Engineer: A loop tryptophan stands out beside the strands of this site on our target, the ATP synthase epsilon chain from an Elusimicrobiota bacterium.

The target sequence is: MNKLLLTILTPNRVLVENLEVESITIPAWDGEMCVLPGHIPYMAQLREGILKYKNGTDEEYISIFWGFFEVYKNKVTILAEDANTPKEIDEEKTRQEYQRAKDALISGGKKESMDELEAQMKKMMINLKLMNIRPKKKNN

The starting nanobody, numbered sequentially along its chain, is: QVQLQESGGGLVQAGGSLRLSCAASGNTSSIFLTGWYRQAPGKEREFVAGITERLTSYADSVKGRFTISRDNAKNTVYLQMNSLKPEDTAVYYCAALLRLRIRLYWGQGTQVTVSS

Computed backbone of the complex, before any changes:
Amino acid sequence: MNKLLLTILTPNRVLVENLEVESITIPAWDGEMCVLPGHIPYMAQLREGILKYKNGTDEEYISIFWGFFEVYKNKVTILAEDANTPKEIDEEKTRQEYQRAKDALISGGKKESMDELEAQMKKMMINLKLMNIRPKKKNN
Amino acid sequence: QVQLQESGGGLVQAGGSLRLSCAASGNTSSIFLTGWYRQAPGKEREFVAGITERLTSYADSVKGRFTISRDNAKNTVYLQMNSLKPEDTAVYYCAALLRLRIRLYWGQGTQVTVSS
Repeated sequence: MNKLLLTILTPNRVLVENLEVESITIPAWDGEMCVLPGHIPYMAQLREGILKYKNGTDEEYISIFWGFFEVYKNKVTILAEDANTPKEIDEEKTRQEYQRAKDALISGGKKESMDELEAQMKKMMINLKLMNIRPKKKNN
Repeated sequence: QVQLQESGGGLVQAGGSLRLSCAASGNTSSIFLTGWYRQAPGKEREFVAGITERLTSYADSVKGRFTISRDNAKNTVYLQMNSLKPEDTAVYYCAALLRLRIRLYWGQGTQVTVSS
């Protein structure tokens, strides 16, 4: 069976490089899309959301906040400003920070500060959504 | 860093044509994608067209009317806009996505006004 070659880059690291996968589900600007082997050449801006990729029984989920992707001859390149795996997220800390930002937004302030808080809340919300799909195991 | 300079905007009658230019300077070898975005008054900035080394892409609203192209020798990307409509009226921005930084760099914008 043909497979895709997936590469995911962020400014700080190569998160995934030339990984063979059977399918990729991408939060494209105009809506979620699934990329399969044989997909026509295509590029699009990504919106914030959850990227999923599958290979056999292995499914992986990654939060994406902004980016672009290109598919060409079964090679998929994703350029993300920021991306997180479930292992990288401290769920309890994220929930606490989300609540603090929500409280600060309700209290009001400068317009610029409110826009920044709203942006931070969007990122935290996506990371919390990622944890609901793929929760970390409890430590002993 | 990359600097982007747009030119070619102006006032045109509906049905007319304009050609926008985006000249890039600085660290142009790291550009992955060059694109055009537009922002009408009271609306969010939206994608219009983009070009990489391999392919081009267009928003549905401009397919068949707009063509993006590139002259690598001049480090310049063009947007040929044909069959212009009043709803195409906006400030048009050139943007470049750098592969190594994964950061959009923006030009200052050029106004396109299409009168009915």

Analyst: That is the target's Trp66, and the binder meets it with Leu97 and Leu104. All structures and outcomes here are computed, so real binding may differ.

Engineer: Can L33V+S57V be regarded as beneficial for engaging the target?

Analyst: No, it is predicted to be very detrimental. The binder's Leu33 lies against target Met43 and Phe68, while its Ser57 hydrogen-bonds to the Met43 backbone. Valine shortens the first and removes the hydroxyl of the second. No reliable pose emerges, and either mutation could be responsible.

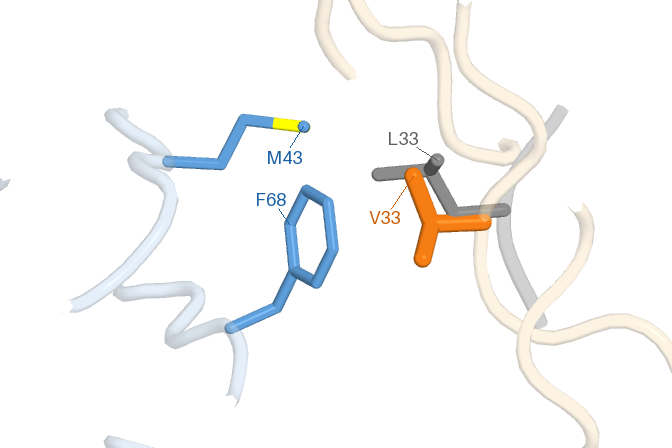
L33V near Met43 and Phe68, with the old side chain gray, the new one orange and target residues blue. The close-ups each come from a single predicted structure, whose polar contacts are dashed; the text goes by what most predictions agree on, which may be fewer bonds.

Engineer: Would G50L+L55Y help or hurt the interaction?

Analyst: Hurt, badly, in the prediction. In CDR2, Gly50 only grazes target Met43, and Leu55 nestles among target Pro41, Tyr42, Met43 and Glu70. Both mutations add bulk, so crowding may explain why the binder finds no convincing placement.

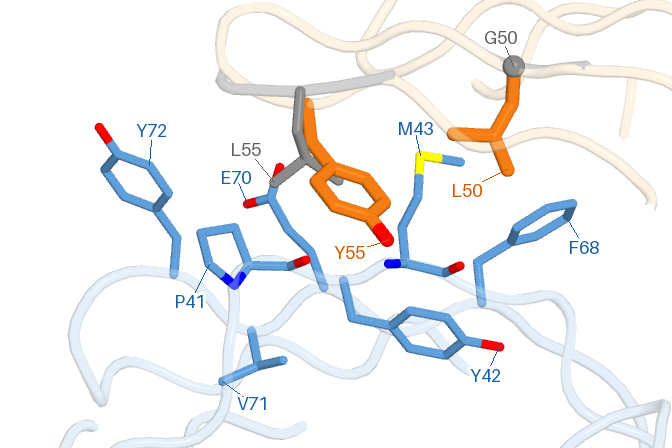
G50L+L55Y overlaid on the earlier pose, near Pro41, Tyr42, Met43 and Glu70.

Engineer: Is T52M+R54N expected to keep, gain or lose binding?

Analyst: Likely to lose a great deal. The binder's Thr52 hydrogen-bonds to target Glu70, and its Arg54 forms a salt bridge with the same carboxylate. The variant gives up both hydroxyl and charge, plausibly leaving Glu70 poorly partnered, and its pose is unresolved.

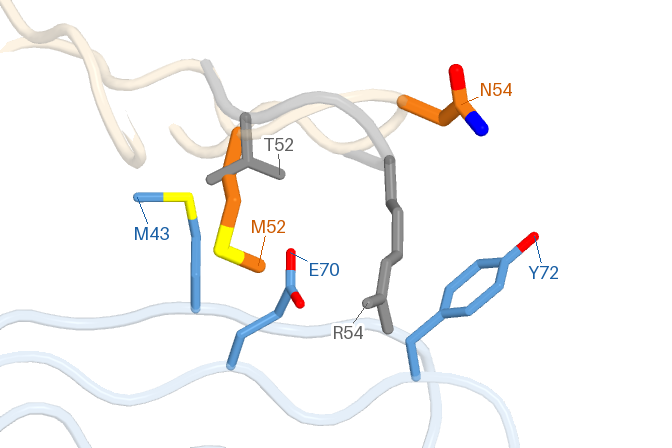
T52M+R54N overlaid on the earlier pose, near Met43, Glu70 and Tyr72.

Engineer: Consider R99Y. Does it raise, lower or preserve binding?

Analyst: It raises predicted binding. Arg99 in CDR3 hardly reaches target Leu9, whereas tyrosine rests on both Leu9 and Leu79. A ring probably suits those greasy side chains better than a charge does. This becomes the working design.

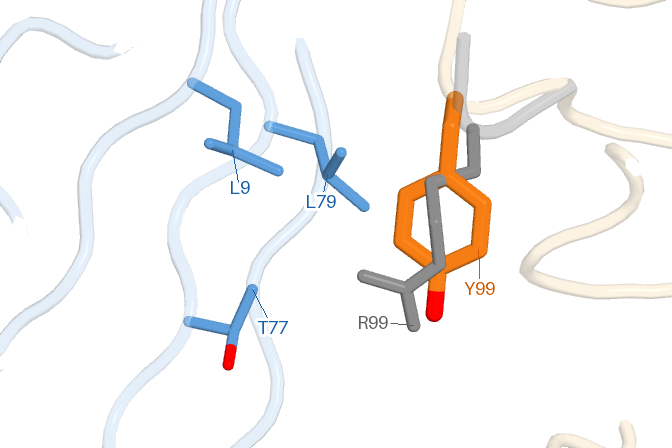
R99Y beside Leu9, Thr77 and Leu79.

Engineer: Could Y99F+L104F cost the binder some of its grip?

Analyst: Yes, the modelled grip loosens sharply, leaving no trustworthy pose. Tyr99 loses its hydroxyl, and Leu104, which sits against target Trp66, becomes a larger ring. This pair cannot tell us which matters.

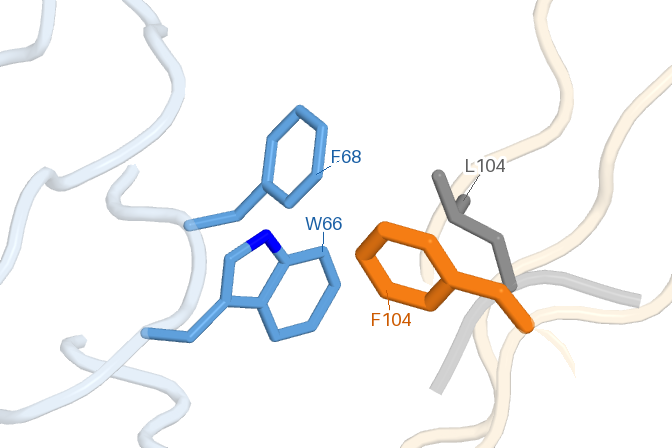
L104F overlaid on the earlier pose, beside Trp66 and Phe68.

Engineer: Can L55F+I102L be counted as beneficial?

Analyst: No, it is predicted to be strongly detrimental. Ile102 in CDR3 covers target Thr10, Pro11, Leu79, Ala80 and Glu81. Leucine moves its branch point, while phenylalanine enlarges position 55 near target Met43. Both stay hydrophobic, so shape is the likely problem, though there is no dependable pose to inspect.

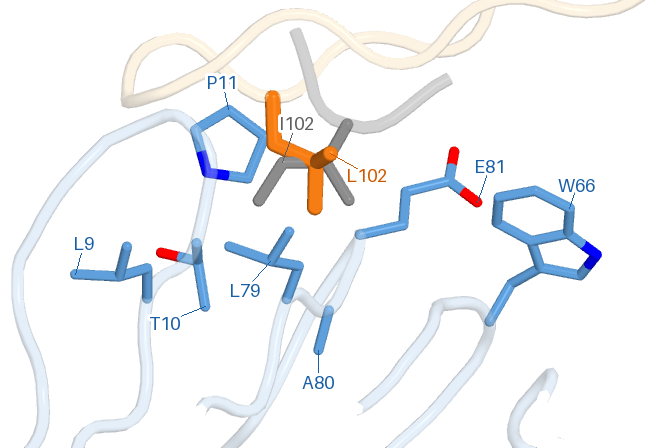
I102L among Thr10, Pro11, Leu79, Ala80 and Glu81.

Engineer: Would L55I+L100I help or hurt?

Analyst: Neither, really, by the prediction. Ile55 keeps the same target neighbors as leucine, and position 100 only brushes target Pro11 either way. Position 55 seems to accept another aliphatic residue of equal size. The working design stays unchanged.

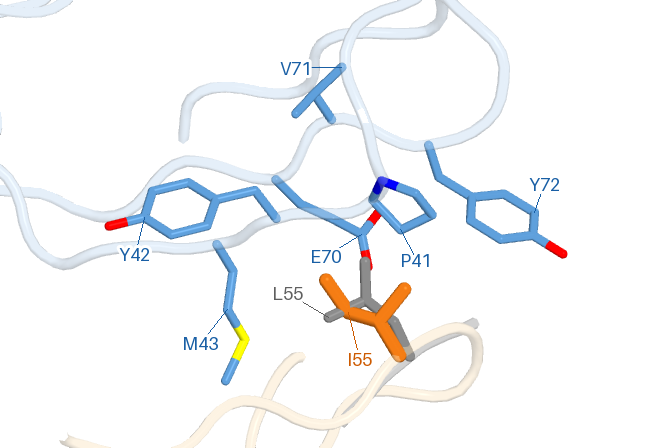
L55I among Pro41, Tyr42, Met43, Glu70 and Tyr72.

Engineer: Should L33V alone keep, gain or lose binding?

Analyst: It is predicted to keep it. Valine in this CDR1 position lets go of target Met43 but holds Phe68, and binder Phe32 picks up target Thr77. That casts suspicion on S57V in the earlier pair, although the background now includes Tyr99. Leu33 stays.

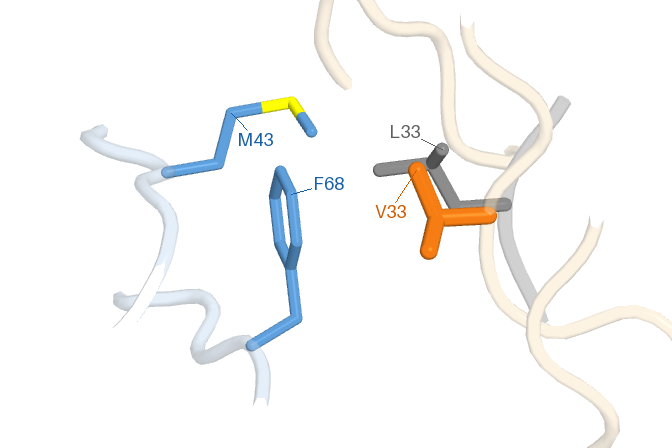
L33V next to Met43 and Phe68.

Engineer: Take T28I+I102V. Does it raise, lower or preserve binding?

Analyst: Raises it, as computed. Position 28 makes no lasting target contact before or after. Val102 trades target Glu81 for Leu9, and framework Tyr37 and Phe47 gain target Phe68, though Tyr99 slips off Leu79. The smaller valine may let the binder settle differently, but its contribution is not isolated. Both mutations enter the working design.

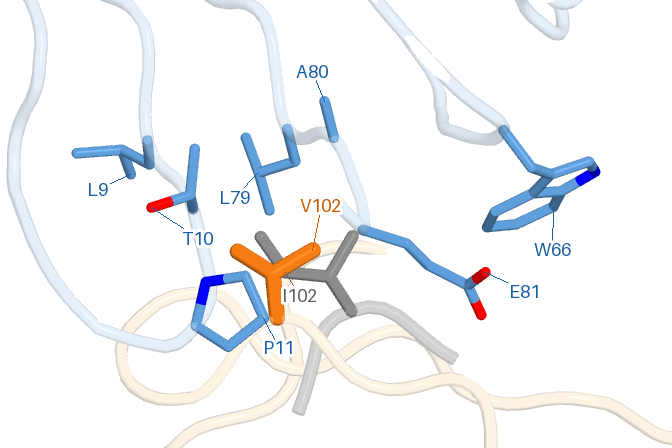
I102V among Leu9, Thr10, Pro11, Leu79 and Ala80.

Engineer: Could F32L+R54V weaken the grip?

Analyst: Yes, the predicted grip loosens greatly, and no credible pose remains. Phe32 lies across target Glu70 and Leu79, while Arg54 pairs with Glu70 and leans on Tyr72. Leucine offers less surface and valine no polar partner, so either could undermine this patch.

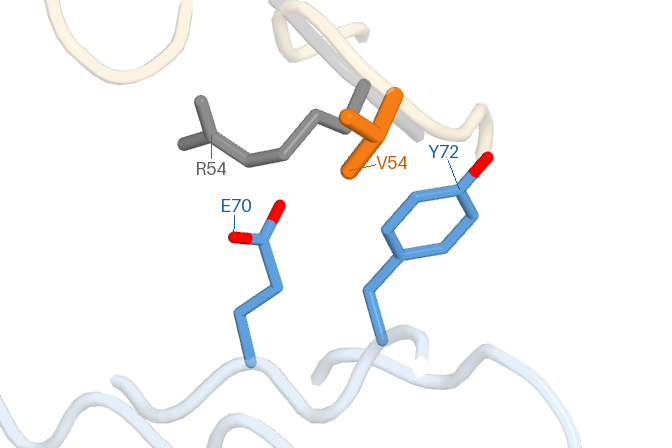
R54V beside Glu70 and Tyr72.

Engineer: Can R54H+R101P be regarded as beneficial?

Analyst: Yes, it is predicted to be beneficial. His54 replaces the salt bridge to target Glu70 with a hydrogen bond and still touches Tyr72, so the bridge appears dispensable. Pro101, like the arginine, only skims target Pro11, but might stiffen CDR3, where Tyr99 regains target Leu79. The credit cannot be divided, and both join the working design.

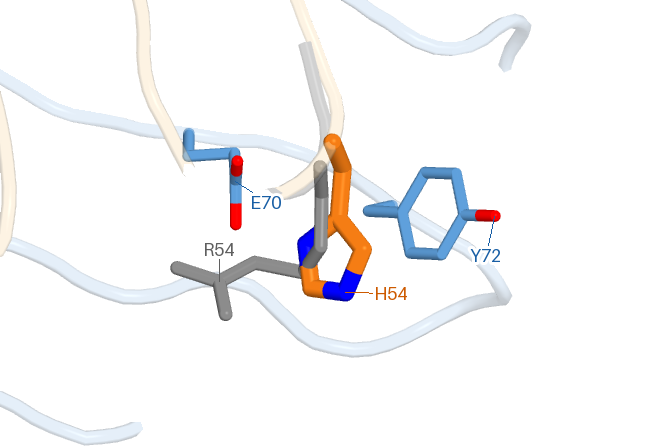
R54H beside Glu70 and Tyr72.

Engineer: Would L33F+V102T help or hurt?

Analyst: Hurt, according to the prediction. Phe33 keeps target Met43 and Phe68. Thr102 gains a hydrogen bond to the target's Thr10 backbone but loses Leu9. Elsewhere, binder Ser57 loses its bond to Met43, and Phe47 leaves Phe68. The new bond apparently fails to offset the rearrangement, whichever mutation causes it.

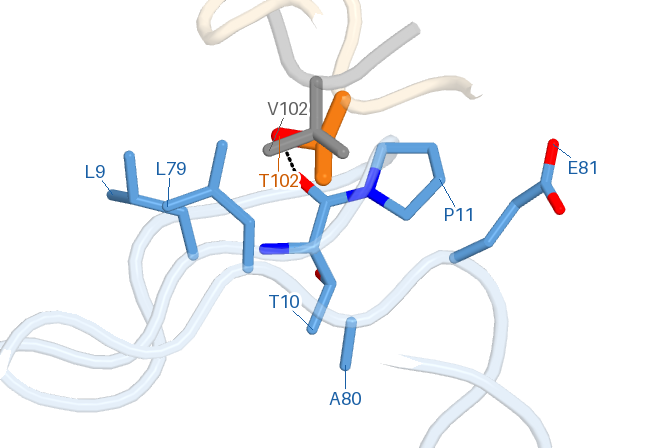
V102T near Leu9, Thr10, Pro11 and Leu79.

Engineer: Is L55Y+L97S expected to keep, gain or lose binding?

Analyst: Likely to lose it heavily, with no settled pose. Leu97 in CDR3 spans target Trp66, Phe68 and Leu79, which a small, polar serine would struggle to cover. Position 55 again receives a ring, and each such variant fares badly, though always with a second mutation.

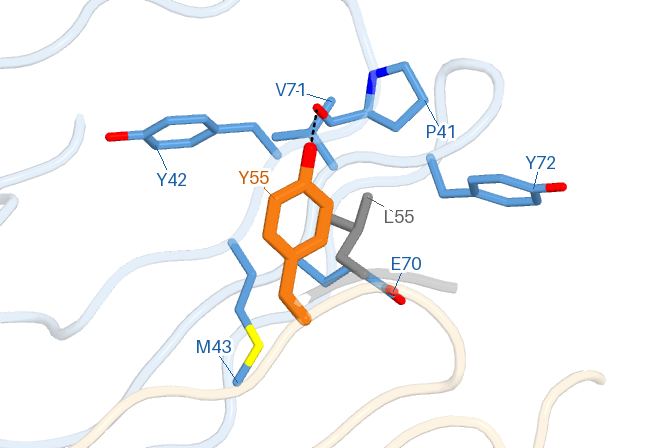
L55Y near Pro41, Tyr42, Met43 and Glu70.

Engineer: Consider V102I+L104F. Is binding raised, lowered or preserved?

Analyst: Lowered considerably, in the model. Ile102 touches the same target residues as valine, and Phe104 adds target Phe68 to Trp66, so the contacts do not explain the drop. Earlier working designs carry Ile102, whereas both Phe104 variants do poorly, making the ring the likelier cause.

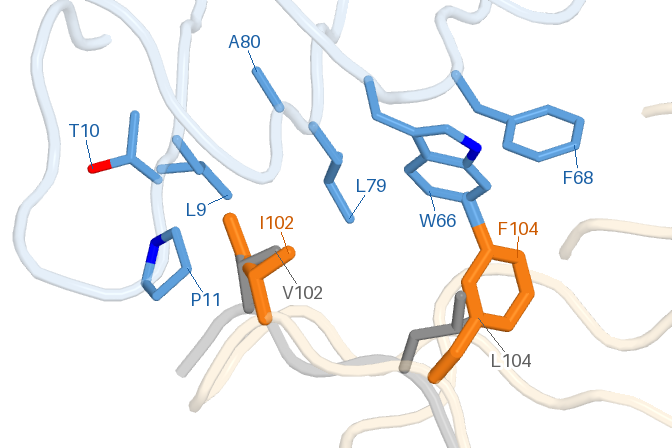
V102I+L104F near Pro11, Trp66, Phe68 and Leu79.

Engineer: Could L104G cost some grip?

Analyst: Yes, the computed grip loosens markedly. Without a side chain, position 104 loses target Trp66, and binder Tyr37 also loses its hydrogen bond to target Gln45. This single mutation suggests that leucine supplies important hydrophobic cover, though glycine's flexibility could contribute.

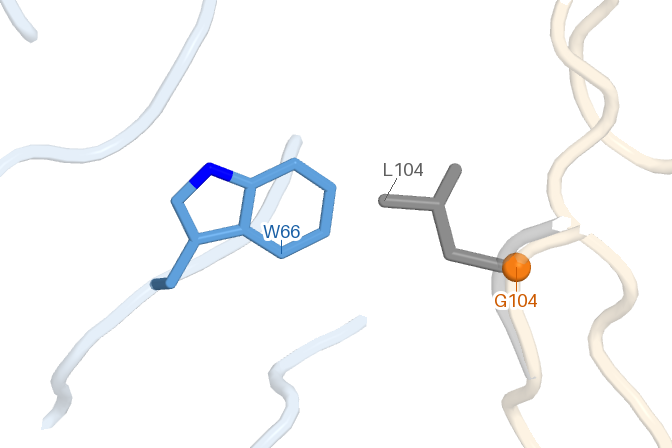
L104G beside Trp66.

Engineer: Can F32L+S57M be considered beneficial?

Analyst: No, it is predicted to be highly detrimental. Phe32 now spans target Glu70, Thr77 and Leu79, and Ser57 bonds to the target's Met43 backbone. The variant removes both ring and hydroxyl, either of which may be needed, and cannot be placed with confidence.

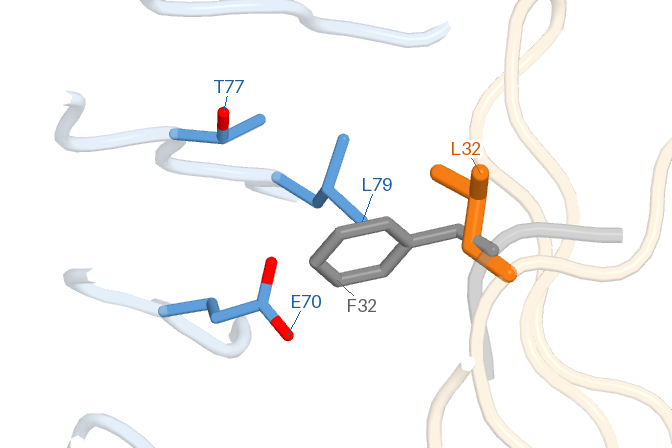
F32L near Glu70, Thr77 and Leu79.

Engineer: Would F32N help or hurt?

Analyst: Hurt, and the predicted loss is large. Asparagine retains only target Leu79, giving up Glu70 and Thr77. Binder Ser57 also loses its bond to Met43, and Leu97 leaves Trp66. The broad ring probably helps seat the other loops, consistent with both poor F32L variants.

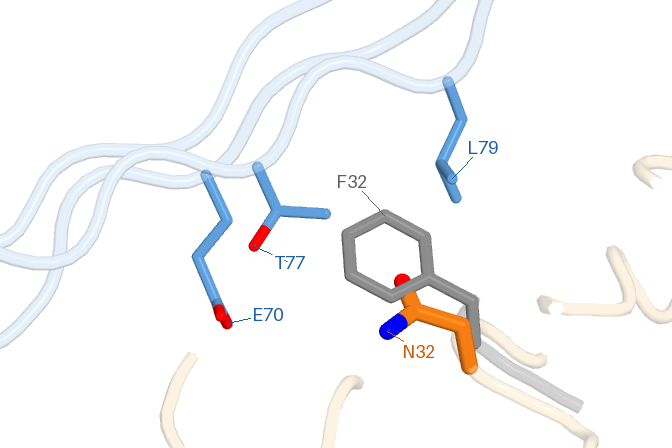
F32N near Glu70, Thr77 and Leu79.

Engineer: Which design comes out best overall?

Analyst: The one carrying T28I+R54H+R99Y+R101P+I102V. It is predicted to bind far better than the start, with moderate confidence in the interface.

Its sequence is: QVQLQESGGGLVQAGGSLRLSCAASGNISSIFLTGWYRQAPGKEREFVAGITEHLTSYADSVKGRFTISRDNAKNTVYLQMNSLKPEDTAVYYCAALLYLPVRLYWGQGTQVTVSS

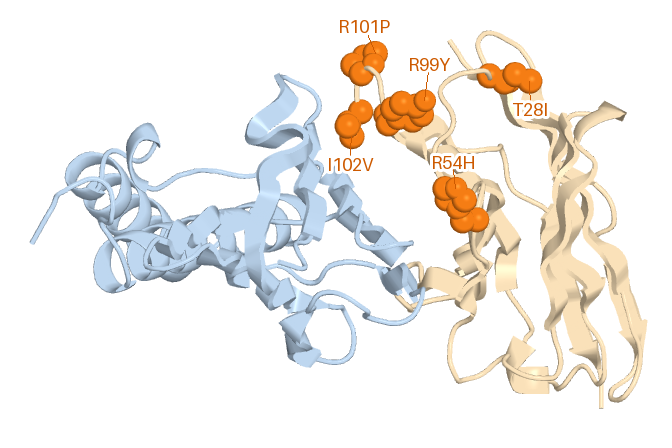
The final complex, with the target pale blue, the binder pale orange and side chains that differ from the start as orange spheres.

Engineer: So what does this target want from a binder?

Analyst: The predictions favor well-fitted hydrophobic cover over the target's Leu9, Trp66, Phe68 and Leu79. On the binder, that means phenylalanine at 32, tyrosine at 99, leucines at 97 and 104, and a compact valine at 102. Around target Met43, they favor leucine or isoleucine at 55 and serine at 57 to reach the backbone, while 33 accepts leucine or valine. Target Glu70 is best served by hydrogen-bonding partners, here binder Thr52 and His54, and target Gln45 pairs with binder Tyr37.

The clearest things to avoid are a small polar residue at 32 and glycine at 104. Rings at 55 or 104, hydrophobic replacements at 57 and stripping the polar partners from Glu70 also look unfavorable, though that evidence comes only from paired mutations.